# Mutating a minibinder against a YqgE/AlgH family protein

The surface this binder covers belongs to a YqgE/AlgH family protein from Alteromonadales. It combines a stretch of β-strands, short helical segments and the loops between them, presenting nonpolar side chains interspersed with polar and charged ones. The binder is a 67-residue, three-helix miniprotein.

Target sequence: MKMRSLRNHFLIAMPSLDESYFKRSVVYIFEHDDQGAMGLVVNHPIGLKSDSLLRQMKLKDESFKLKYNPEVMAGGPVSQERGFVLHDNSKENNWDSTIKLSDELSITTSKDILQSLGEEHSPEKFIIALGYSGWSEGQLEQELLDNTWLTVKADADIIFNQDINKSWQAATRSLGIDPATLSNETGRA

Starting binder: DSYYYHDEMNWFAQAMIAGLEDILENRDDLTEEEREEAEDMIEYLEYLIENADDEDYQRLKRFFGLD

Predicted structure:
Amino acid sequence: MKMRSLRNHFLIAMPSLDESYFKRSVVYIFEHDDQGAMGLVVNHPIGLKSDSLLRQMKLKDESFKLKYNPEVMAGGPVSQERGFVLHDNSKENNWDSTIKLSDELSITTSKDILQSLGEEHSPEKFIIALGYSGWSEGQLEQELLDNTWLTVKADADIIFNQDINKSWQAATRSLGIDPATLSNETGRA
Amino acid sequence: DSYYYHDEMNWFAQAMIAGLEDILENRDDLTEEEREEAEDMIEYLEYLIENADDEDYQRLKRFFGLD
Repeated sequence: MKMRSLRNHFLIAMPSLDESYFKRSVVYIFEHDDQGAMGLVVNHPIGLKSDSLLRQMKLKDESFKLKYNPEVMAGGPVSQERGFVLHDNSKENNWDSTIKLSDELSITTSKDILQSLGEEHSPEKFIIALGYSGWSEGQLEQELLDNTWLTVKADADIIFNQDINKSWQAATRSLGIDPATLSNETGRA
Repeated sequence: DSYYYHDEMNWFAQAMIAGLEDILENRDDLTEEEREEAEDMIEYLEYLIENADDEDYQRLKRFFGLD
């Protein structure tokens, strides 16, 4: 029996991951097939605002500021030398390496999108992620059998919500689950 | 060689390194902690570029249609 693709779904980290890179993570899966999966953690900030990153890269001058200015995310442990912009579809654009993921979301890895941020052609909502999360063939499926993750269809509002400390709870609630039942308090079964 | 096929994909790290090097060379208002953090980031990014996995690159390249 073929497993359904989790493309455009969240993985919500279960407490078994509390000792790992993925502690309390919400992972957006942008590709999932029989060769494996790729995703971005959307709620693990690196401590740097998007406009600060753009200034550090010398793509913008020192006075540059973003009105919508999310934190840069640690997208995953793989290829952290590469950046990805997960963004809305509010503007038509000609960025070189954009893949449309859904009616609400696209992912871009080409340099031209970074120069657009804060300008007339900018997507209204975006996050910049450094690195991605990868699963080899069969790995994600086994982790699901081991109850490592809950899964739910992705919600763009959760991705672009500036209150990243609530993303895990919000994704959990979208499944009809009270986050308190998954708390890190000892003694629960 | 994996480095040459990657010019369009690792430019984030190369642009970050260049920007951080410019800041370290031309700014005199950085705190010692800020300077150390920038130097550590450059070193880490250089390590990642030198140790990039070709399978990861090929997987991303196929997904983004760059092959």

However believable they look, the structures and binding effects described here are computed, not measured.

In the starting model, the binder's first helix lies against the target's Leu53, Met57 and Leu114, the second passes the target loop bearing Gln80 and Glu81, and the third rests on strands that include target Phe84, Ile99 and Ile107. All mutations are in the binder. Each variant is built on and compared with the baseline, the best design up to that point.

## A52Q

A52Q is predicted to improve binding. The binder's Ala52, in a loop, only grazes the target's Glu81 and Arg82, whereas glutamine hydrogen-bonds to both. A longer side chain whose amide can both donate and accept hydrogen bonds probably suits this charged loop. The variant becomes the baseline.

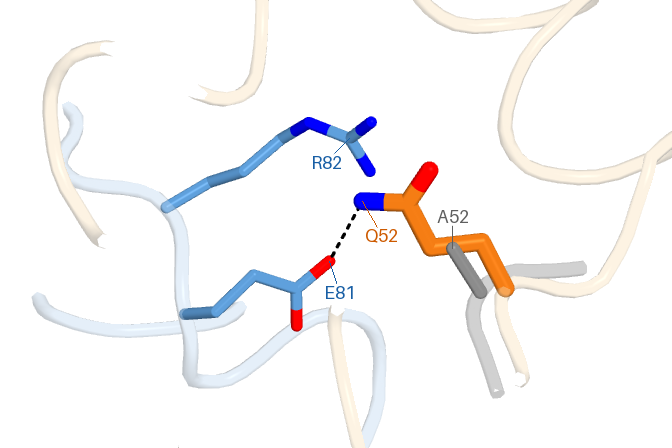
A52Q beside target Glu81 and Arg82, with the old side chain in gray, the new one in orange and target residues in blue. Here and below, any dashes link polar atoms that lie close in one sampled model; the text goes by what most predictions agree on, which may be fewer bonds.

## L48N

The predicted effect of L48N is strongly negative. Leu48, on the binder's second helix, rests against the target's Gln80 and Glu81, but with asparagine the complex cannot be modelled reliably. Polar residues have nonpolar methylene groups too, and leucine may cover these better than a small amide can. The baseline stands.

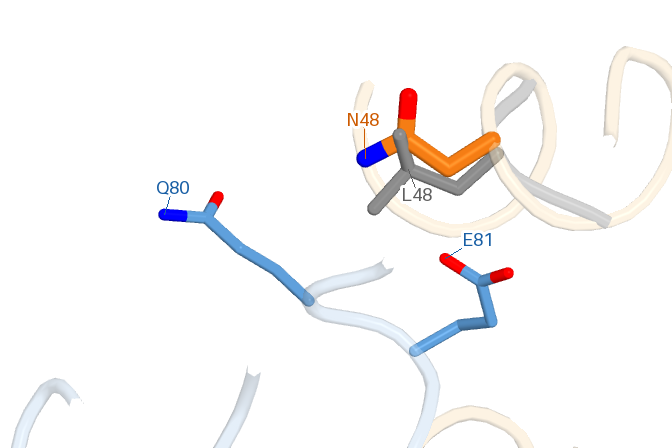
L48N with target Gln80 and Glu81.

## D22E/D56R

D22E/D56R is a much poorer predicted binder and is dropped. In the binder's first helix, Glu22 keeps the salt bridge that Asp22 makes with target Lys58, though with less packing. In the third, Arg56 still touches target Val78 and adds a backbone hydrogen bond to target Tyr132. These contacts do not explain the decline, and neither mutation is tested alone.

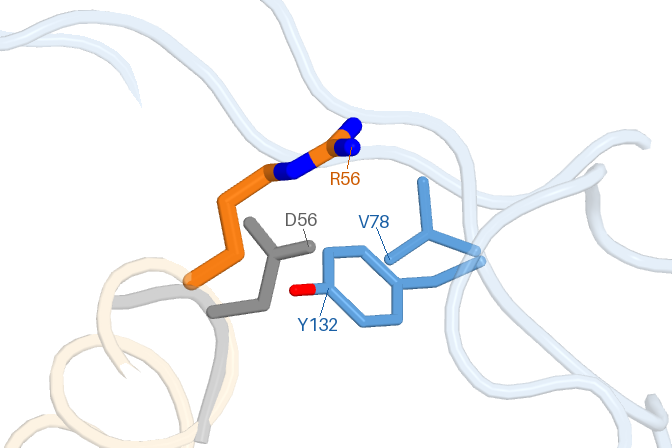
D56R with target Val78 and Tyr132.

## F64R

F64R is heavily disfavored by the calculation. Phe64, on the binder's third helix, sits among the target's Phe84, Ser97, Ile99, Ile107, Thr108 and Thr109. Arginine stays against Ser97 and hydrogen-bonds to Thr109 but abandons the phenylalanine and isoleucines. A charged group is probably a bad match for this largely hydrophobic hollow, so Phe64 stays.

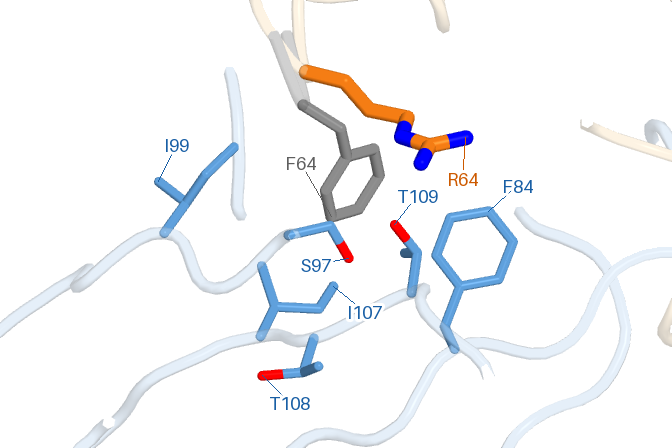
F64R among target Phe84, Ser97, Ile99, Ile107, Thr108 and Thr109.

## Y5R/M16W

Y5R/M16W outperforms the baseline in silico by a wide margin. Binder position 5, in a loop, makes no lasting target contact as either residue. On the first helix, Met16 touches only target Met57 in the baseline, while Trp16 spreads across the target's Leu48, Leu53, Met57 and Leu130 and hydrogen-bonds to its Gln56. The binder's Leu20 also comes against that glutamine, although its Ala13 loses a backbone hydrogen bond to target Glu81.

An indole offers a broad nonpolar face plus an NH donor, a good match for a greasy patch with a polar rim. Tryptophan is thus the likelier cause, but it is not separated from Y5R. Both mutations join the baseline.

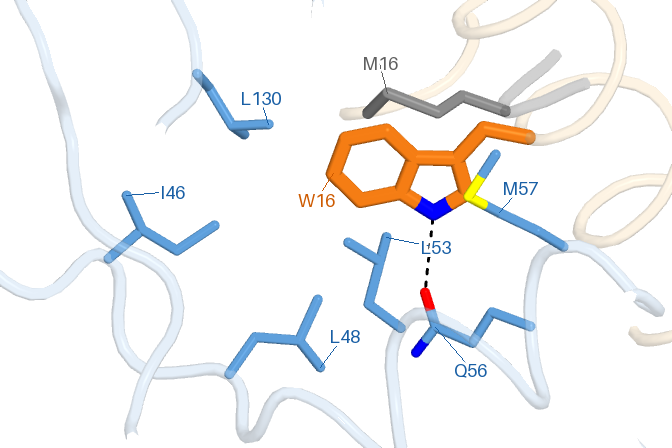
M16W with target Ile46, Leu48, Leu53, Gln56, Met57 and Leu130.

## W11E/A15T

W11E/A15T is predicted to impair binding severely. On the binder's first helix, Trp11 covers the target's Ser110, Lys111 and Leu114, and Ala15 just brushes target Met57. The variant yields no trustworthy binding mode and is discarded. Losing the aromatic surface could be responsible, as could placing a polar, branched threonine at position 15.

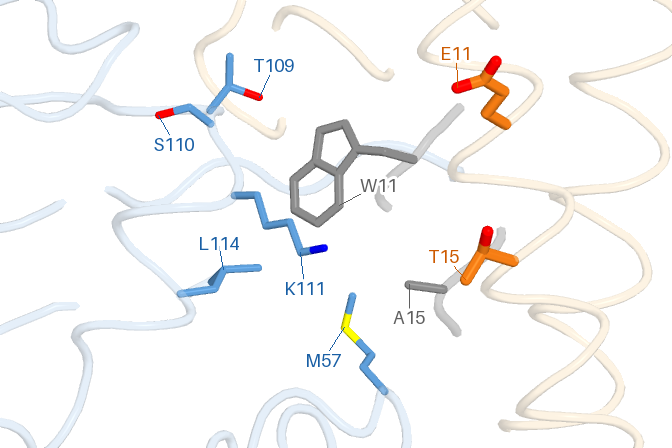
W11E/A15T laid onto the baseline pose, near target Met57, Ser110, Lys111 and Leu114.

## W11E/L48G

The calculation strongly disfavors W11E/L48G. The binder's Glu11 touches target Lys111 and hydrogen-bonds to its backbone, but gives up tryptophan's contacts with target Ser110 and Leu114. Binder Gly48 loses target Gln80 and scarcely reaches Glu81. Both changes remove nonpolar surface, and glycine may also loosen the second helix, so either could matter. Neither is kept.

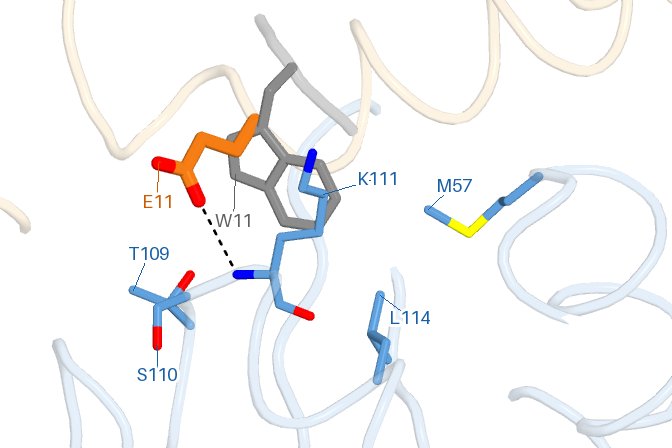
W11E with target Met57, Thr109, Ser110, Lys111 and Leu114.

## M9L/W11E

M9L/W11E underperforms badly in silico and is set aside. The binder's Met9, on the first helix, normally lies against target Arg82, but this variant has no dependable docked structure in which to follow either mutation. Glu11 has now accompanied large predicted losses with different partners. That suggests the tryptophan's cover of target Leu114 matters, although W11E is never tested alone.

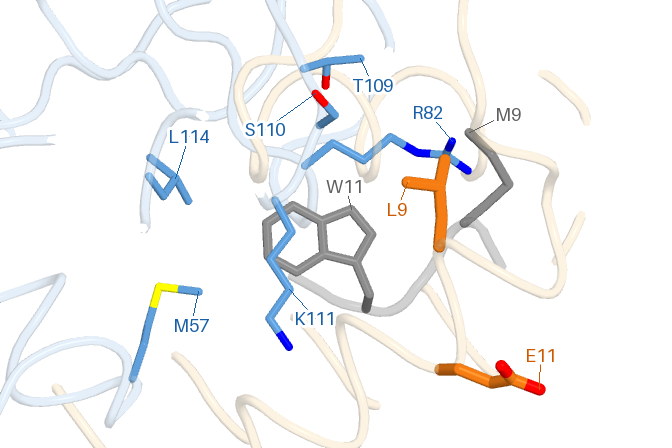
M9L/W11E laid onto the baseline pose, near target Arg82, Ser110, Lys111 and Leu114.

## F64L

F64L leaves predicted binding about the same. Leucine makes only glancing contact with target Ile99 and Thr109, far less than the phenylalanine it replaces, while the binder's Asp56 gains a backbone hydrogen bond to target Tyr132. Taken with F64R, this suggests that being nonpolar matters more here than filling the hollow. With no gain, Phe64 remains.

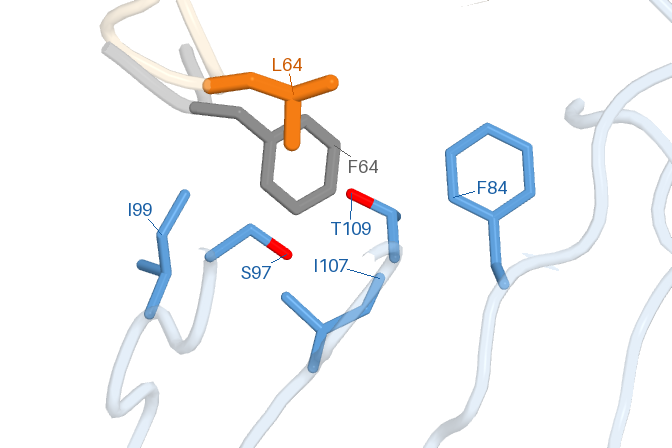
F64L among target Phe84, Ser97, Ile99, Ile107 and Thr109.

## W16R/Y44R

The predicted effect of W16R/Y44R is roughly neutral. The binder's Arg16 loses target Leu48 and Leu130 but keeps contact with Leu53 and Met57 and the hydrogen bond to Gln56. On the binder's second helix, Arg44 hydrogen-bonds to target Gln80 as Tyr44 does. Arginine's long aliphatic stem and donor tip may mimic enough of each aromatic residue, though opposing effects could also cancel. The baseline is unchanged.

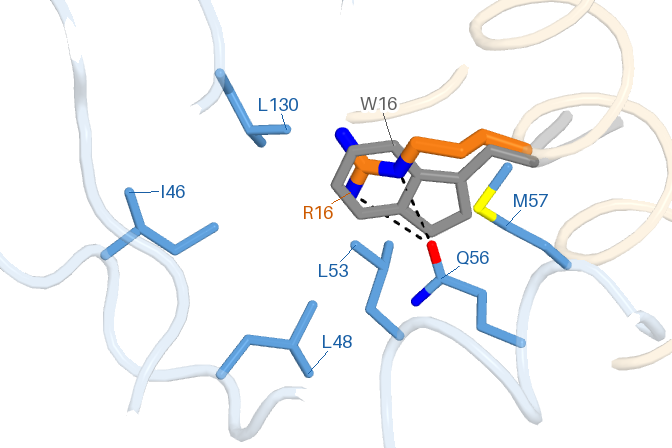
W16R with target Ile46, Leu48, Leu53, Gln56, Met57 and Leu130.

## W16L/Q52S

W16L/Q52S is a far poorer predicted binder. The binder's Leu16 touches target Leu53, Gln56 and Met57, but misses Leu48 and Leu130 and cannot hydrogen-bond through its side chain. Binder Ser52 keeps a hydrogen bond to target Glu81 without glutamine's packing, and binder Arg59 loses its bond to the backbone of target Trp135. Since arginine appears tolerated at position 16, reach and hydrogen bonding may count for more than hydrophobicity alone, but Q52S could share the cost. Both mutations are dropped.

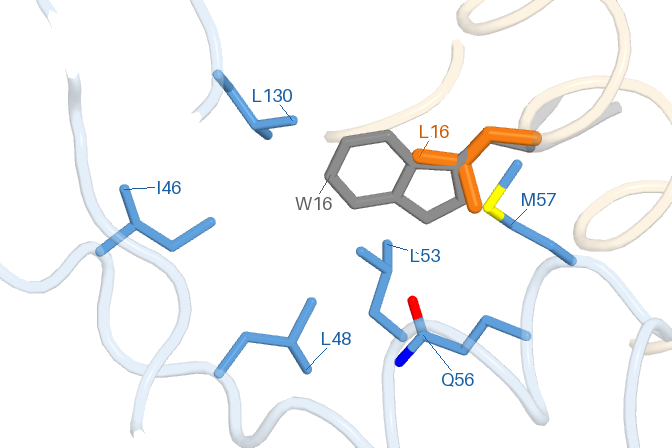
W16L with target Ile46, Leu48, Leu53, Gln56, Met57 and Leu130.

## L20F/R59M

For L20F/R59M, the predicted effect is sharply negative. On the binder's first helix, Phe20 meets target Gln56 just as Leu20 does. On the third, Met59 preserves contact with target Met38 but lacks arginine's hydrogen bonds to the backbone of target Ala37 and Trp135. Backbone carbonyls are natural partners for a guanidinium group, making those lost bonds the more plausible cause, though L20F cannot be excluded. The baseline stands.

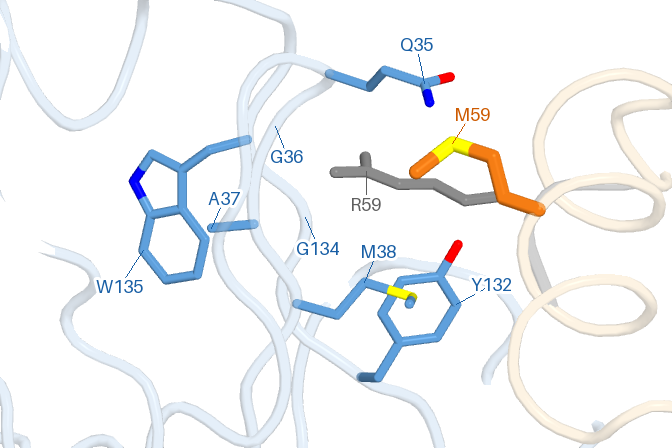
R59M with target Ala37, Met38, Tyr132 and Trp135.

## Y44E

Y44E is predicted to impair binding greatly and is not adopted. The binder's Tyr44 hydrogen-bonds to target Gln80, whereas glutamate finds no stable partner. Tyrosine and arginine, which both make this bond, are long donors. Glutamate is shorter, normally cannot donate, and may be repelled by the target's nearby Glu81.

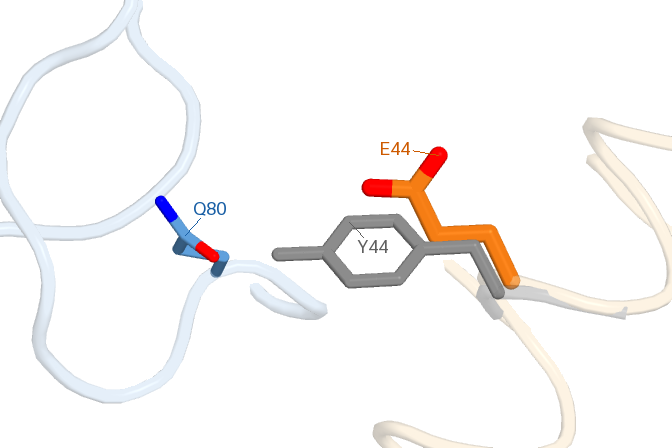
Y44E beside target Gln80.

## A15S

A15S falls far below the baseline in silico. The binder's Ala15 has only slight contact with target Met57, yet serine leaves the binder's placement uncertain. So small a contact hardly explains the loss. Serine may weaken the helix or put a hydroxyl in nonpolar surroundings, and threonine could have done likewise in W11E/A15T. Alanine stays.

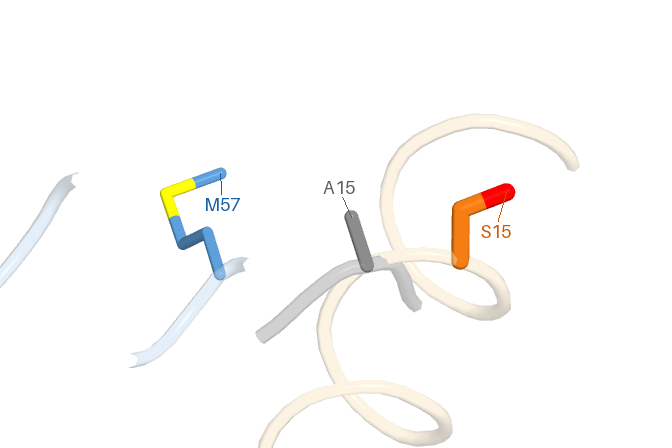
A15S laid onto the baseline pose, beside target Met57.

## L60V

L60V makes little difference to predicted binding. On the binder's third helix, valine touches the same target residues as leucine: Arg82, Phe84 and Tyr132. Nearby, binder Phe63 loses target Met38 and binder Phe64 gains target Thr108. The site seems to accept either branched hydrophobe, and the baseline keeps Leu60.

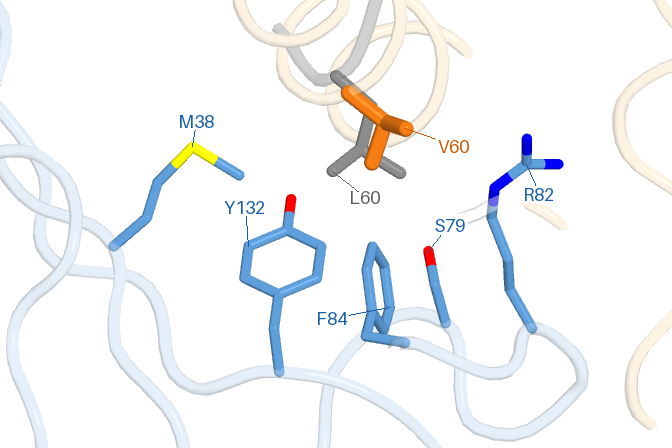
L60V with target Met38, Ser79, Arg82, Phe84 and Tyr132.

## W16D

The calculation disfavors W16D by a large margin, and Trp16 is retained. The variant gives no reliable complex to set against tryptophan's broad contact with the target's leucines and Met57. Aspartate probably places its charge right at this nonpolar patch, with neither arginine's long stem nor a donor for target Gln56.

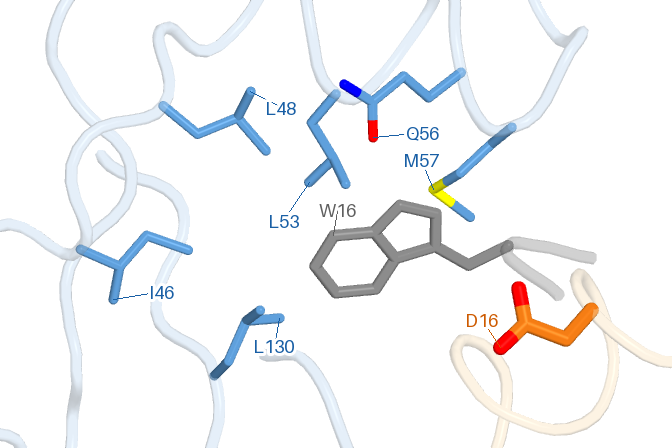
W16D with target Ile46, Leu48, Leu53, Gln56, Met57 and Leu130.

## The final design

The best design overall carries Y5R/M16W/A52Q. It is a much better predicted binder than the start, and its interface is modelled with confidence.

Final binder: DSYYRHDEMNWFAQAWIAGLEDILENRDDLTEEEREEAEDMIEYLEYLIENQDDEDYQRLKRFFGLD

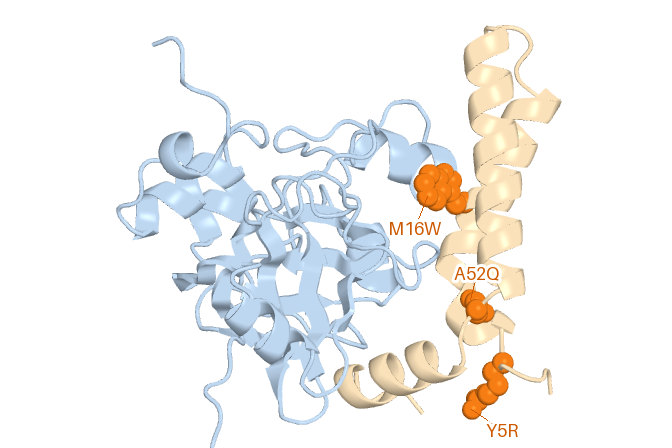
The final complex, with the target in pale blue, the binder in pale orange and the side chains changed from the start as orange spheres.

## What this target wants

The predictions favor nonpolar cover of two regions of the target. Over its Leu53, Met57 and Leu114, the binder's first helix uses Trp11, Phe12 and Trp16. Position 16 appears to want a long side chain that also hydrogen-bonds to target Gln56, with arginine a possible substitute, while position 15 is best left as alanine. Over the target's strands, the third helix uses Leu60, Phe63 and Phe64, and tolerates valine at 60 or leucine at 64. The binder's Phe12 and Phe63 make broad contacts but are never varied.

Along the target's Gln80–Arg82 loop, the calculations favor a long donor at binder position 44, leucine at 48 and glutamine at 52. The binder's Arg59 seems worth keeping for its hydrogen bonds to the target backbone.

The clearest predicted liabilities in the binder are serine at 15, aspartate at 16, glutamate at 44, asparagine at 48 and arginine at 64. Glutamate at 11 and methionine at 59 are also suspect, though seen only alongside other mutations.